Scientist: The target is a bacterial TfoX N-terminal domain-containing protein: MAPKHDGFRDFVLDQLNGLPGLTHRAMFGGYGLYCGRVFFGIIHKGRLYFKTNAATAPRYREREMKRFRPNAKQTLNTYYEVPVDVLEDAGELTIWAQQASNL

The starting nanobody, numbered sequentially along its chain, is: QVQLVESGGGLVQAGGSLRLSCAASGFTYRVWRMEWYRQAPGKEREGEKLARINGHGTRYADSVKGRFTISRDNAKNTVYLQMNSLKPEDTAVYYCNVFSLSSSGLSADYWGQGTQVTVSA

Folding the sequences together gives this model.
């Protein structure tokens, strides 16, 4: 039997290898991402979400990205799914992560 | 069908070398990462990640740094693990893992069946 791991989490961490101070902690069936002490991102069920504000949320919405729903009854209004084209570009992903961590 | 075929395992004396191969086929999406893991006897829930290769380079566990080398042949979709200076504690079943991501963002991990490496004193 092959060992279990979270390949998507590992992929995200590899893409963000250049982000100083990145750590992750388990939460509700996924992971919270931190830059230093700042919680800025969520990995949940094979998807990545970043924190947004009024200035940054529109670029997620124009890509039709959805907000994070930790369960059927809750939505975290400021966390949006990262588009796959950003996710696949480590430089761009790092820029988006840095912006999310500085809100 | 996605297939991962490991080969190159076997019995070797301490101090010896082996080269493991993992040939990947059937992928329709981009392969982002290939890794080697091992699971020692009696540790069925504690697989150890040994080495990873992706577009950013290679990374190794401290237990194998300087002794093991991961490499890949992109034309053949094959990843290798060169294992030198083998020790009895390296005895384990060795697994390859491939991570892929579809254009819609669906992720998948694929695992081989494993290949036994036994290092005798």
């Amino acid at each position: 039997m092959a060992p279990k791991h979270d390949g998507f989490r590992d992929f995200v961490l590899d893409q963000l290898n250049g982000l100083p101070g990145l750590t992750h902690r388990a939460m509700f069936g996924g992971y919270g991402l931190y830059c230093g002490r700042v919680f800025f991102g969520i990995i949940h069920k094979g998807r990545l979400y970043f924190k947004t504000n009024a200035a940054t949320a529109p670029r997620y919405r124009e890509r039709e990205m959805k907000r994070f729903r930790p369960n059927a009854k809750q939505t975290l209004n400021t966390y949006y799914e990262v588009p796959v084209d950003v996710l696949e570009d480590a430089g761009e992903l790092t820029i988006w992560a840095q912006q999310a961590s500085n809100l | 069908q996605v297939q991962l075929v490991e080969s190159g395992g076997g019995l070797v004396q301490a101090g010896g070398s082996l080269r493991l191969s993992c040939a990947a086929s059937g992928f329709t999406y981009r392969v982002w990462r290939m890794e080697w893991y091992r699971q020692a006897p009696g540790k069925e829930r504690e697989g150890e990640k040994l080495a990873r290769i992706n577009g950013h380079g290679t990374r190794y566990a401290d237990s194998v740094k300087g002794r093991f080398t991961i490499s890949r042949d992109n034309a053949k979709n094959t990843v290798y693990l060169q294992m030198n200076s083998l020790k009895p504690e390296d005895t384990a079943v060795y697994y390859c893992n491939v991570f892929s991501l579809s254009s819609s963002g669906l992720s998948a991990d694929y695992w081989g069946q494993g290949t036994q490496v036994t290092v005798s004193a």

Colleague: All structures and outcomes here are computed, not measured.

Scientist: The first mutant has Phe99Leu and Leu106Arg in the binder's CDR3 loop. Phe99 rests against the target's helical Gly7, Phe8 and Phe11, while Leu106 grazes target Arg47. What happens?

Colleague: It is a large predicted loss, with no reliable binding pose. Leucine may cover that helix less well than a flat ring, and arginine may repel Arg47.

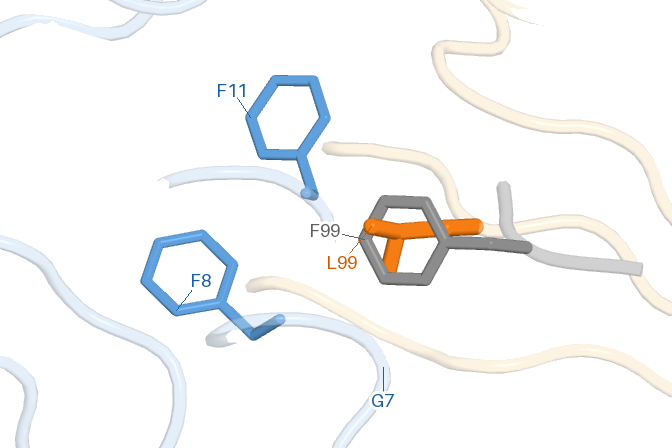
Phe99Leu beside target Gly7, Phe8 and Phe11, with the old side chain gray, the new one orange and target residues blue. The close-ups each come from a single predicted structure, whose polar contacts are dashed; a bond that most other predictions lack is treated as absent in the text.

Scientist: What about Ser103Arg with Asp109Pro? Ser103 brushes target Val84. Asp109 lies against target His5, hydrogen bonding to it and to the Gly7 backbone.

Colleague: This is expected to be a much weaker binder. Its placement is uncertain, but proline cannot supply aspartate's hydrogen bonds and may distort CDR3.

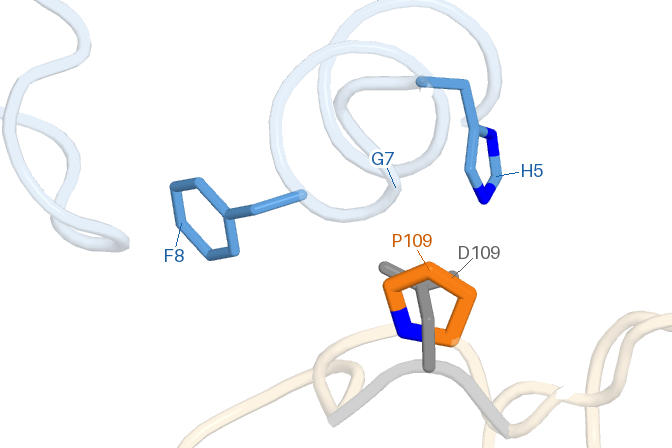
Asp109Pro, overlaid on the parent's pose, near target His5, Gly7 and Phe8.

Scientist: And Arg52Asn with Asn54Ile in CDR2? Both original residues engage target Asp14, Arg52 through a salt bridge and Asn54 through a hydrogen bond.

Colleague: A large predicted loss, without a dependable pose. Removing two polar partners at once probably leaves Asp14 poorly satisfied.

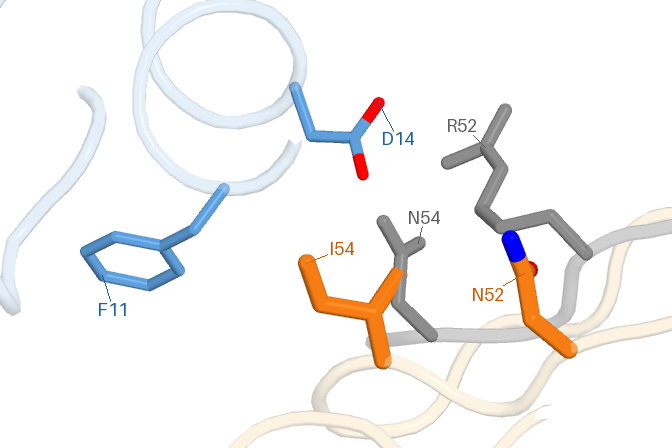
Arg52Asn and Asn54Ile near target Phe11 and Asp14.

Scientist: Suppose Arg52His accompanies Phe99Leu, changing the bridge to target Asp14 and the ring against Gly7, Phe8 and Phe11?

Colleague: The predicted loss is large, and no clear pose emerges. Histidine is shorter than arginine and mostly neutral, though Phe99Leu, shared with the first mutant, is also suspect.

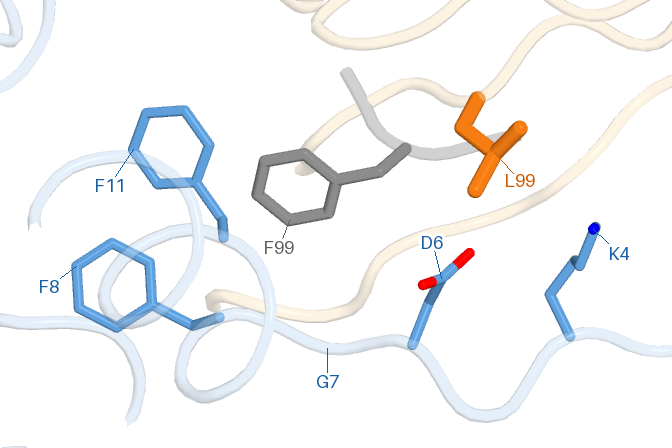
Phe99Leu among target residues including Gly7, Phe8 and Phe11.

Scientist: How about Phe99Tyr and Leu101Gly? Phe99 covers that same patch, and Leu101 contacts target Phe11, Leu87 and Glu88.

Colleague: Expect a much weaker binder, with no settled pose. The added hydroxyl may suit the nonpolar patch poorly, while glycine removes a hydrophobic side chain.

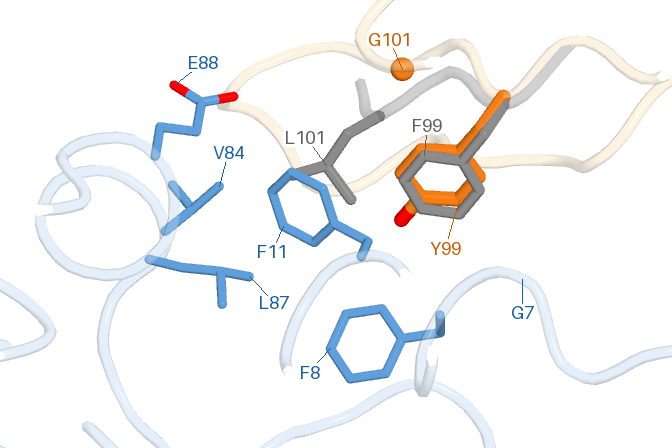
Phe99Tyr and Leu101Gly, overlaid on the parent's pose, near target Phe8, Phe11, Leu87 and Glu88.

Scientist: Next come Asn97His and Ser103Lys. In the parent, Asn97 only skims target His5, as Ser103 does Val84.

Colleague: That gives a predicted gain and becomes the parent. His97 nestles against His5 and hydrogen bonds to it, while Lys103 lightly touches target Val84 and Glu88. Binder Glu35 also bonds to His5, as Asp109 lets go of it. Binder Arg33 gains contact with target Asp10 and a salt bridge to Asp14. A better fit around His5 may help, but neither replacement is isolated.

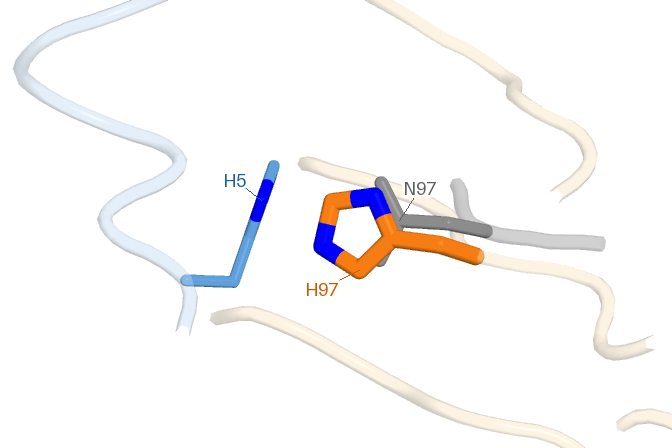
Asn97His beside target His5.

Scientist: On that parent, what do Lys49Trp and Arg52Val do? Framework Lys49 forms a salt bridge with target Asp10 but sits near target Arg9, another positive charge. Arg52 pairs with Asp14.

Colleague: The mutant is expected to be a stronger binder, so both carry forward. Neither new side chain holds a steady target contact, and binder Tyr95 loses touch with target Met1. However, binder Arg59 now bridges to Asp14, while His56 leans on Asp14 and hydrogen bonds to target Gln15. These contacts, plus relief of the repulsion, may outweigh the lost bridges.

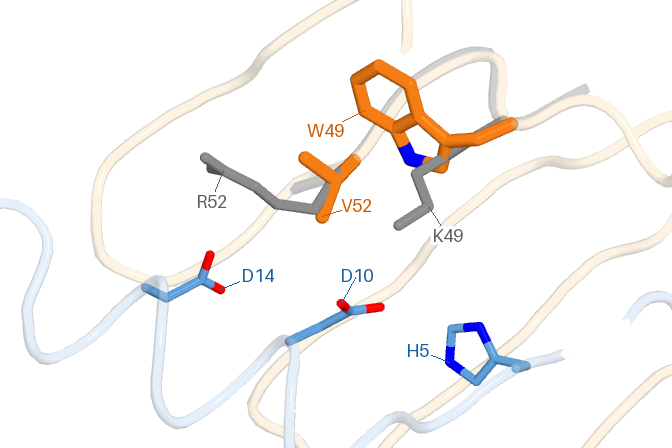
Lys49Trp and Arg52Val with target His5, Asp10 and Asp14.

Scientist: What of Ser100Thr and Ser102Gly? Ser100 has no lasting target contact, and Ser102 just reaches target Val84 and Glu88.

Colleague: A predicted gain, making this the new parent. Both positions touch as little as before, and an intermittent hydrogen bond from binder Asp109 to target His5 drops out. The contacts don't explain the improvement.

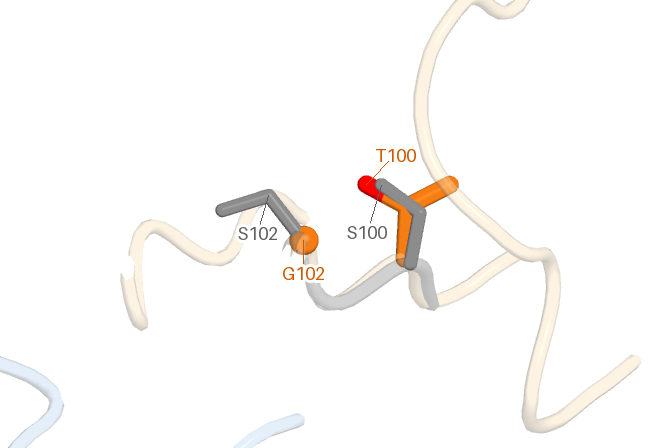
Ser100Thr and Ser102Gly, with no target residue close enough to draw.

Scientist: Now consider His97Ser and Leu101Tyr. His97 sits against target His5, and Leu101 now meets target Phe11 and Val84.

Colleague: The pair brings a large predicted loss and no trustworthy pose. Serine may leave a gap beside His5, and tyrosine may be too bulky for leucine's space.

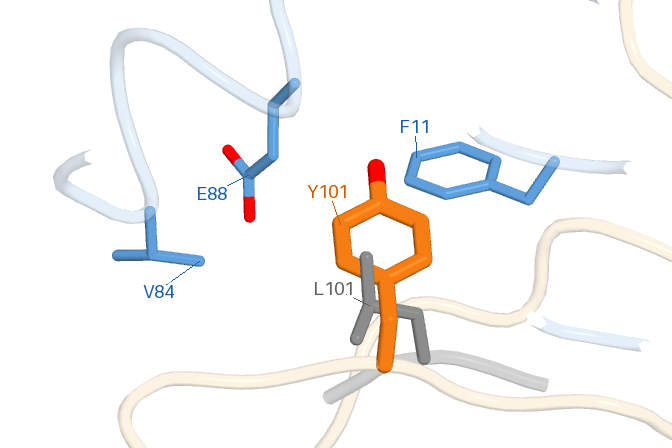
Leu101Tyr near target Phe11, Val84 and Glu88.

Scientist: And Ser107Tyr with Asp109Ala? Ser107 grazes target Phe8 and Gly46, and Asp109 hydrogen bonds to the target's Gly7 backbone.

Colleague: It is expected to bind much more weakly, and cannot be placed reliably. Alanine's side chain cannot make that bond, and tyrosine could crowd the interface edge.

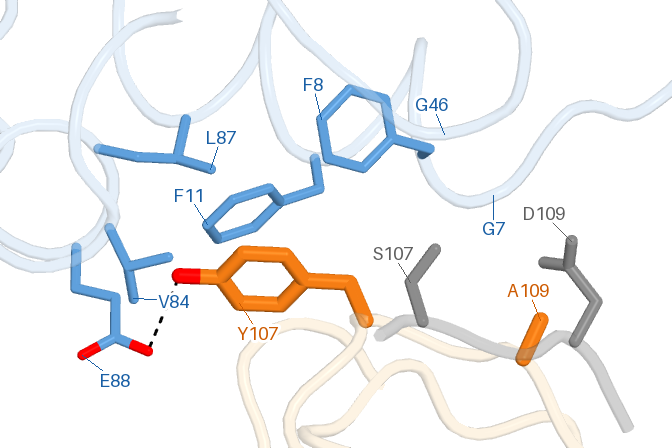
Ser107Tyr and Asp109Ala with target residues including Gly7, Phe8 and Gly46.

Scientist: What about His97Asn and Leu106Ala? His97 contacts target His5, while Leu106 hardly reaches target Arg47.

Colleague: Predicted binding is essentially unchanged, so the parent stays. Asn97 only brushes His5, Ala106 still skims Arg47, and binder Asp109 regains its hydrogen bond to His5. That bond may offset the lost packing.

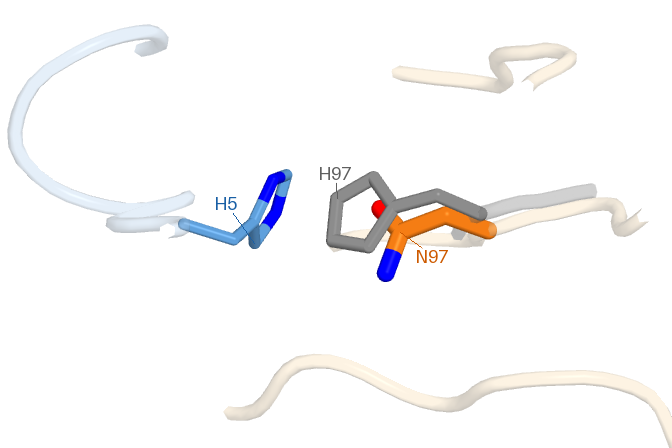
His97Asn beside target His5.

Scientist: Take Phe99Ala with Asp109Trp. Phe99 covers target Gly7, Phe8 and Phe11, and Asp109 holds the Gly7 backbone.

Colleague: A large loss is predicted, with no convincing pose. Alanine probably leaves a hollow over the helix, while tryptophan puts bulk where a small polar group fits.

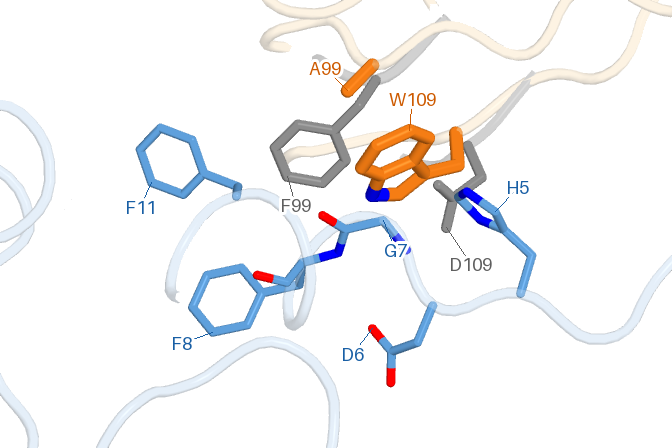
Phe99Ala and Asp109Trp, overlaid on the parent's pose, near target His5, Gly7, Phe8 and Phe11.

Scientist: What if Phe99Ala comes with Ser107Ala instead? Beside Phe99's helix contacts, Ser107 only brushes target Phe8 and Gly46.

Colleague: This too is expected to be a much weaker binder, and its pose is unresolved. Since Ser107 touches so little, the missing ring is the likelier cause.

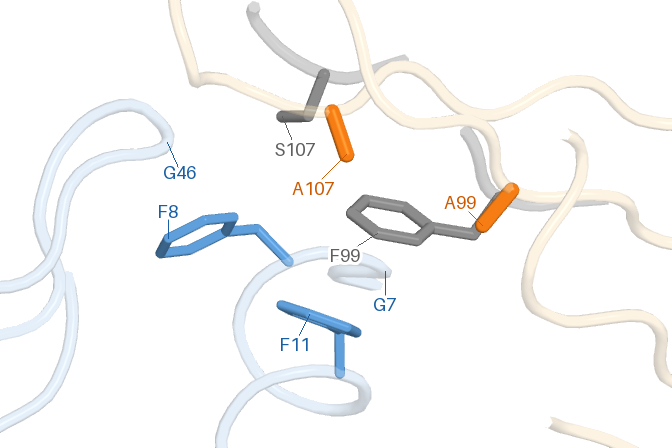
Phe99Ala and Ser107Ala, overlaid on the parent's pose, near target Gly7, Phe8, Phe11 and Gly46.

Scientist: How do His97Asn and Asp109Arg fare, changing the contacts with target His5 and the Gly7 backbone?

Colleague: They give a large predicted loss and no reliable pose. His97Asn is tolerated alongside Leu106Ala, so suspicion falls on arginine, which is long, positive and unable to accept a hydrogen bond as aspartate does.

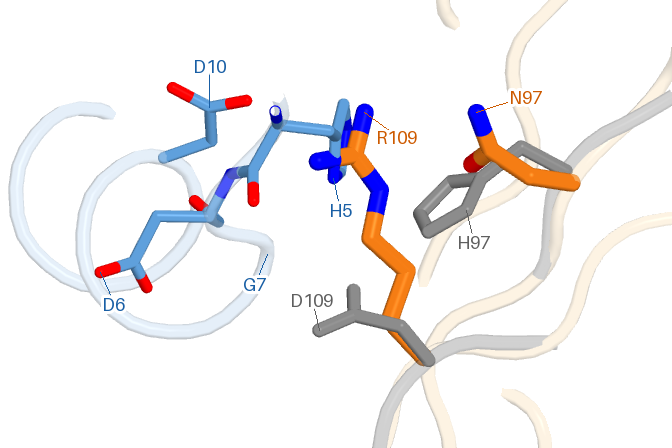
His97Asn and Asp109Arg, overlaid on the parent's pose, near target His5, Asp6, Gly7 and Asp10.

Scientist: And Phe99Met with Leu106Ile? Phe99 lies on target Gly7, Phe8 and Phe11, and Leu106 grazes target Arg47.

Colleague: The predicted loss is large. Yet Met99 reaches the same residues, Ile106 settles against Arg47, and binder Leu101 and Ser107 gain packing with Phe8. The parent's salt bridge from Lys103 to target Glu88 disappears. That may matter, and a flexible methionine may substitute poorly for a rigid ring among aromatic neighbours.

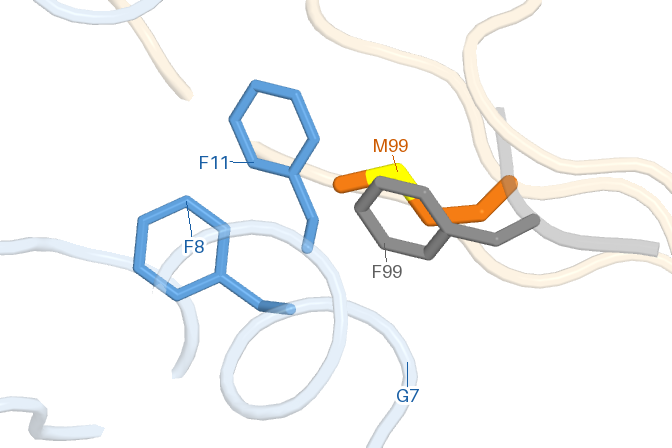
Phe99Met beside target Gly7, Phe8 and Phe11.

Scientist: What follows from Asn54Lys and Asp109Ser? The original residues hydrogen bond to target Asp14 and the Gly7 backbone, respectively.

Colleague: A much weaker binder is expected, with its placement unclear. Lysine complements Asp14 in charge but may be too long, and serine may fall short of Gly7.

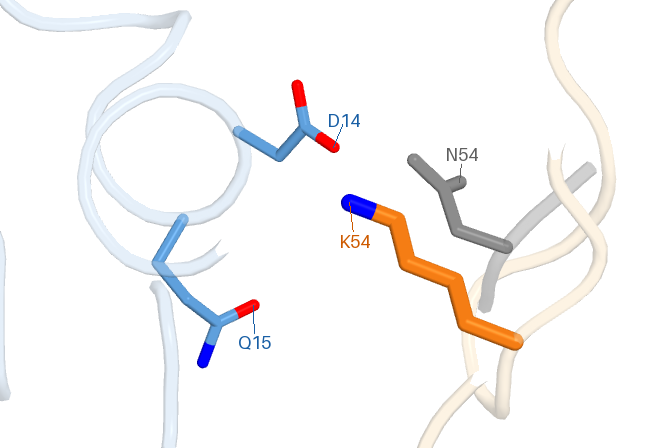
Asn54Lys near target Asp14 and Gln15.

Scientist: And Gly47Asp with Asp109Gly? The binder's framework Gly47 has no steady target contact, whereas Asp109 bonds to target Gly7.

Colleague: That is a large predicted loss. Neither new residue engages the target consistently, and binder Lys103 loses its bridge to target Glu88, although binder His56 gains a hydrogen bond to the Asp14 backbone. Losing the Gly7 bond plausibly contributes.

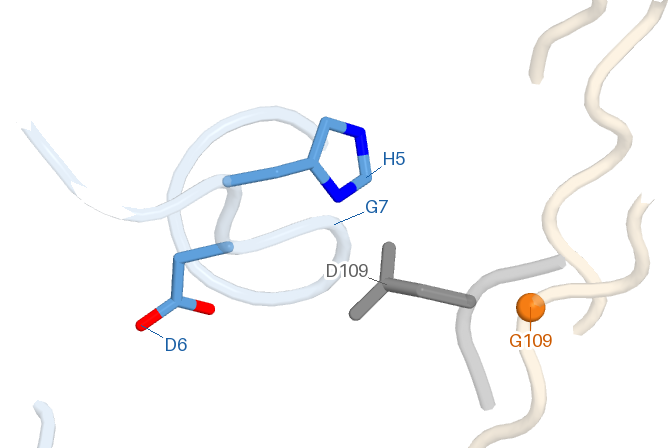
Asp109Gly near target His5, Asp6 and Gly7.

Scientist: Which design is best overall?

Colleague: The parent carrying Lys49Trp, Arg52Val, Asn97His, Ser100Thr, Ser102Gly and Ser103Lys. It is expected to be a much stronger binder than the start, and its interface is confidently modelled. Its sequence is: QVQLVESGGGLVQAGGSLRLSCAASGFTYRVWRMEWYRQAPGKEREGEWLAVINGHGTRYADSVKGRFTISRDNAKNTVYLQMNSLKPEDTAVYYCHVFTLGKSGLSADYWGQGTQVTVSA

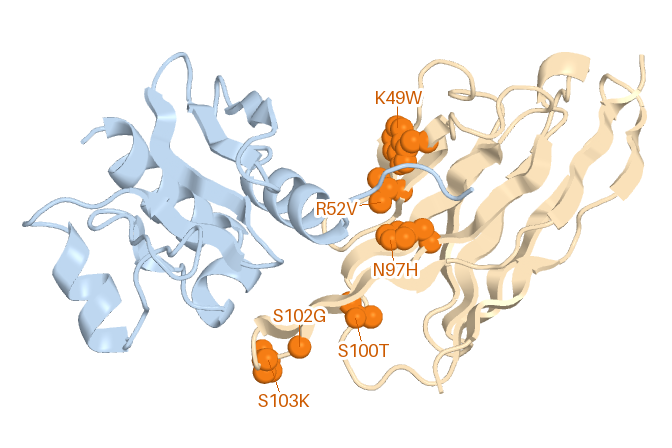
The whole final complex, with the target pale blue, the binder pale orange and side chains that differ from the start as orange spheres.

Scientist: So what does this target want from a binder?

Colleague: The predictions favor hydrophobic cover around target Phe11, from binder Phe99, Leu101 and Trp32, together with Asp109 holding the target's Gly7 backbone. Every mutant replacing Phe99 or Asp109 is a large predicted loss. Each carries a second replacement, but the pattern argues for keeping phenylalanine and aspartate there.

They also favor positive or polar partners for the target's acids: Arg33, Asn54, His56 and Arg59 around Asp14, and Lys103 opposite Glu88. Target His5 is met by binder Glu35 and the rings of Tyr37, His97 and Trp111, though asparagine at 97 can be tolerated.

Binder positions 49 and 52 can give up their charges when other residues attend to Asp14. The predictions caution against stripping that aspartate of partners without compensation and, more tentatively, against glycine or tyrosine at binder position 101.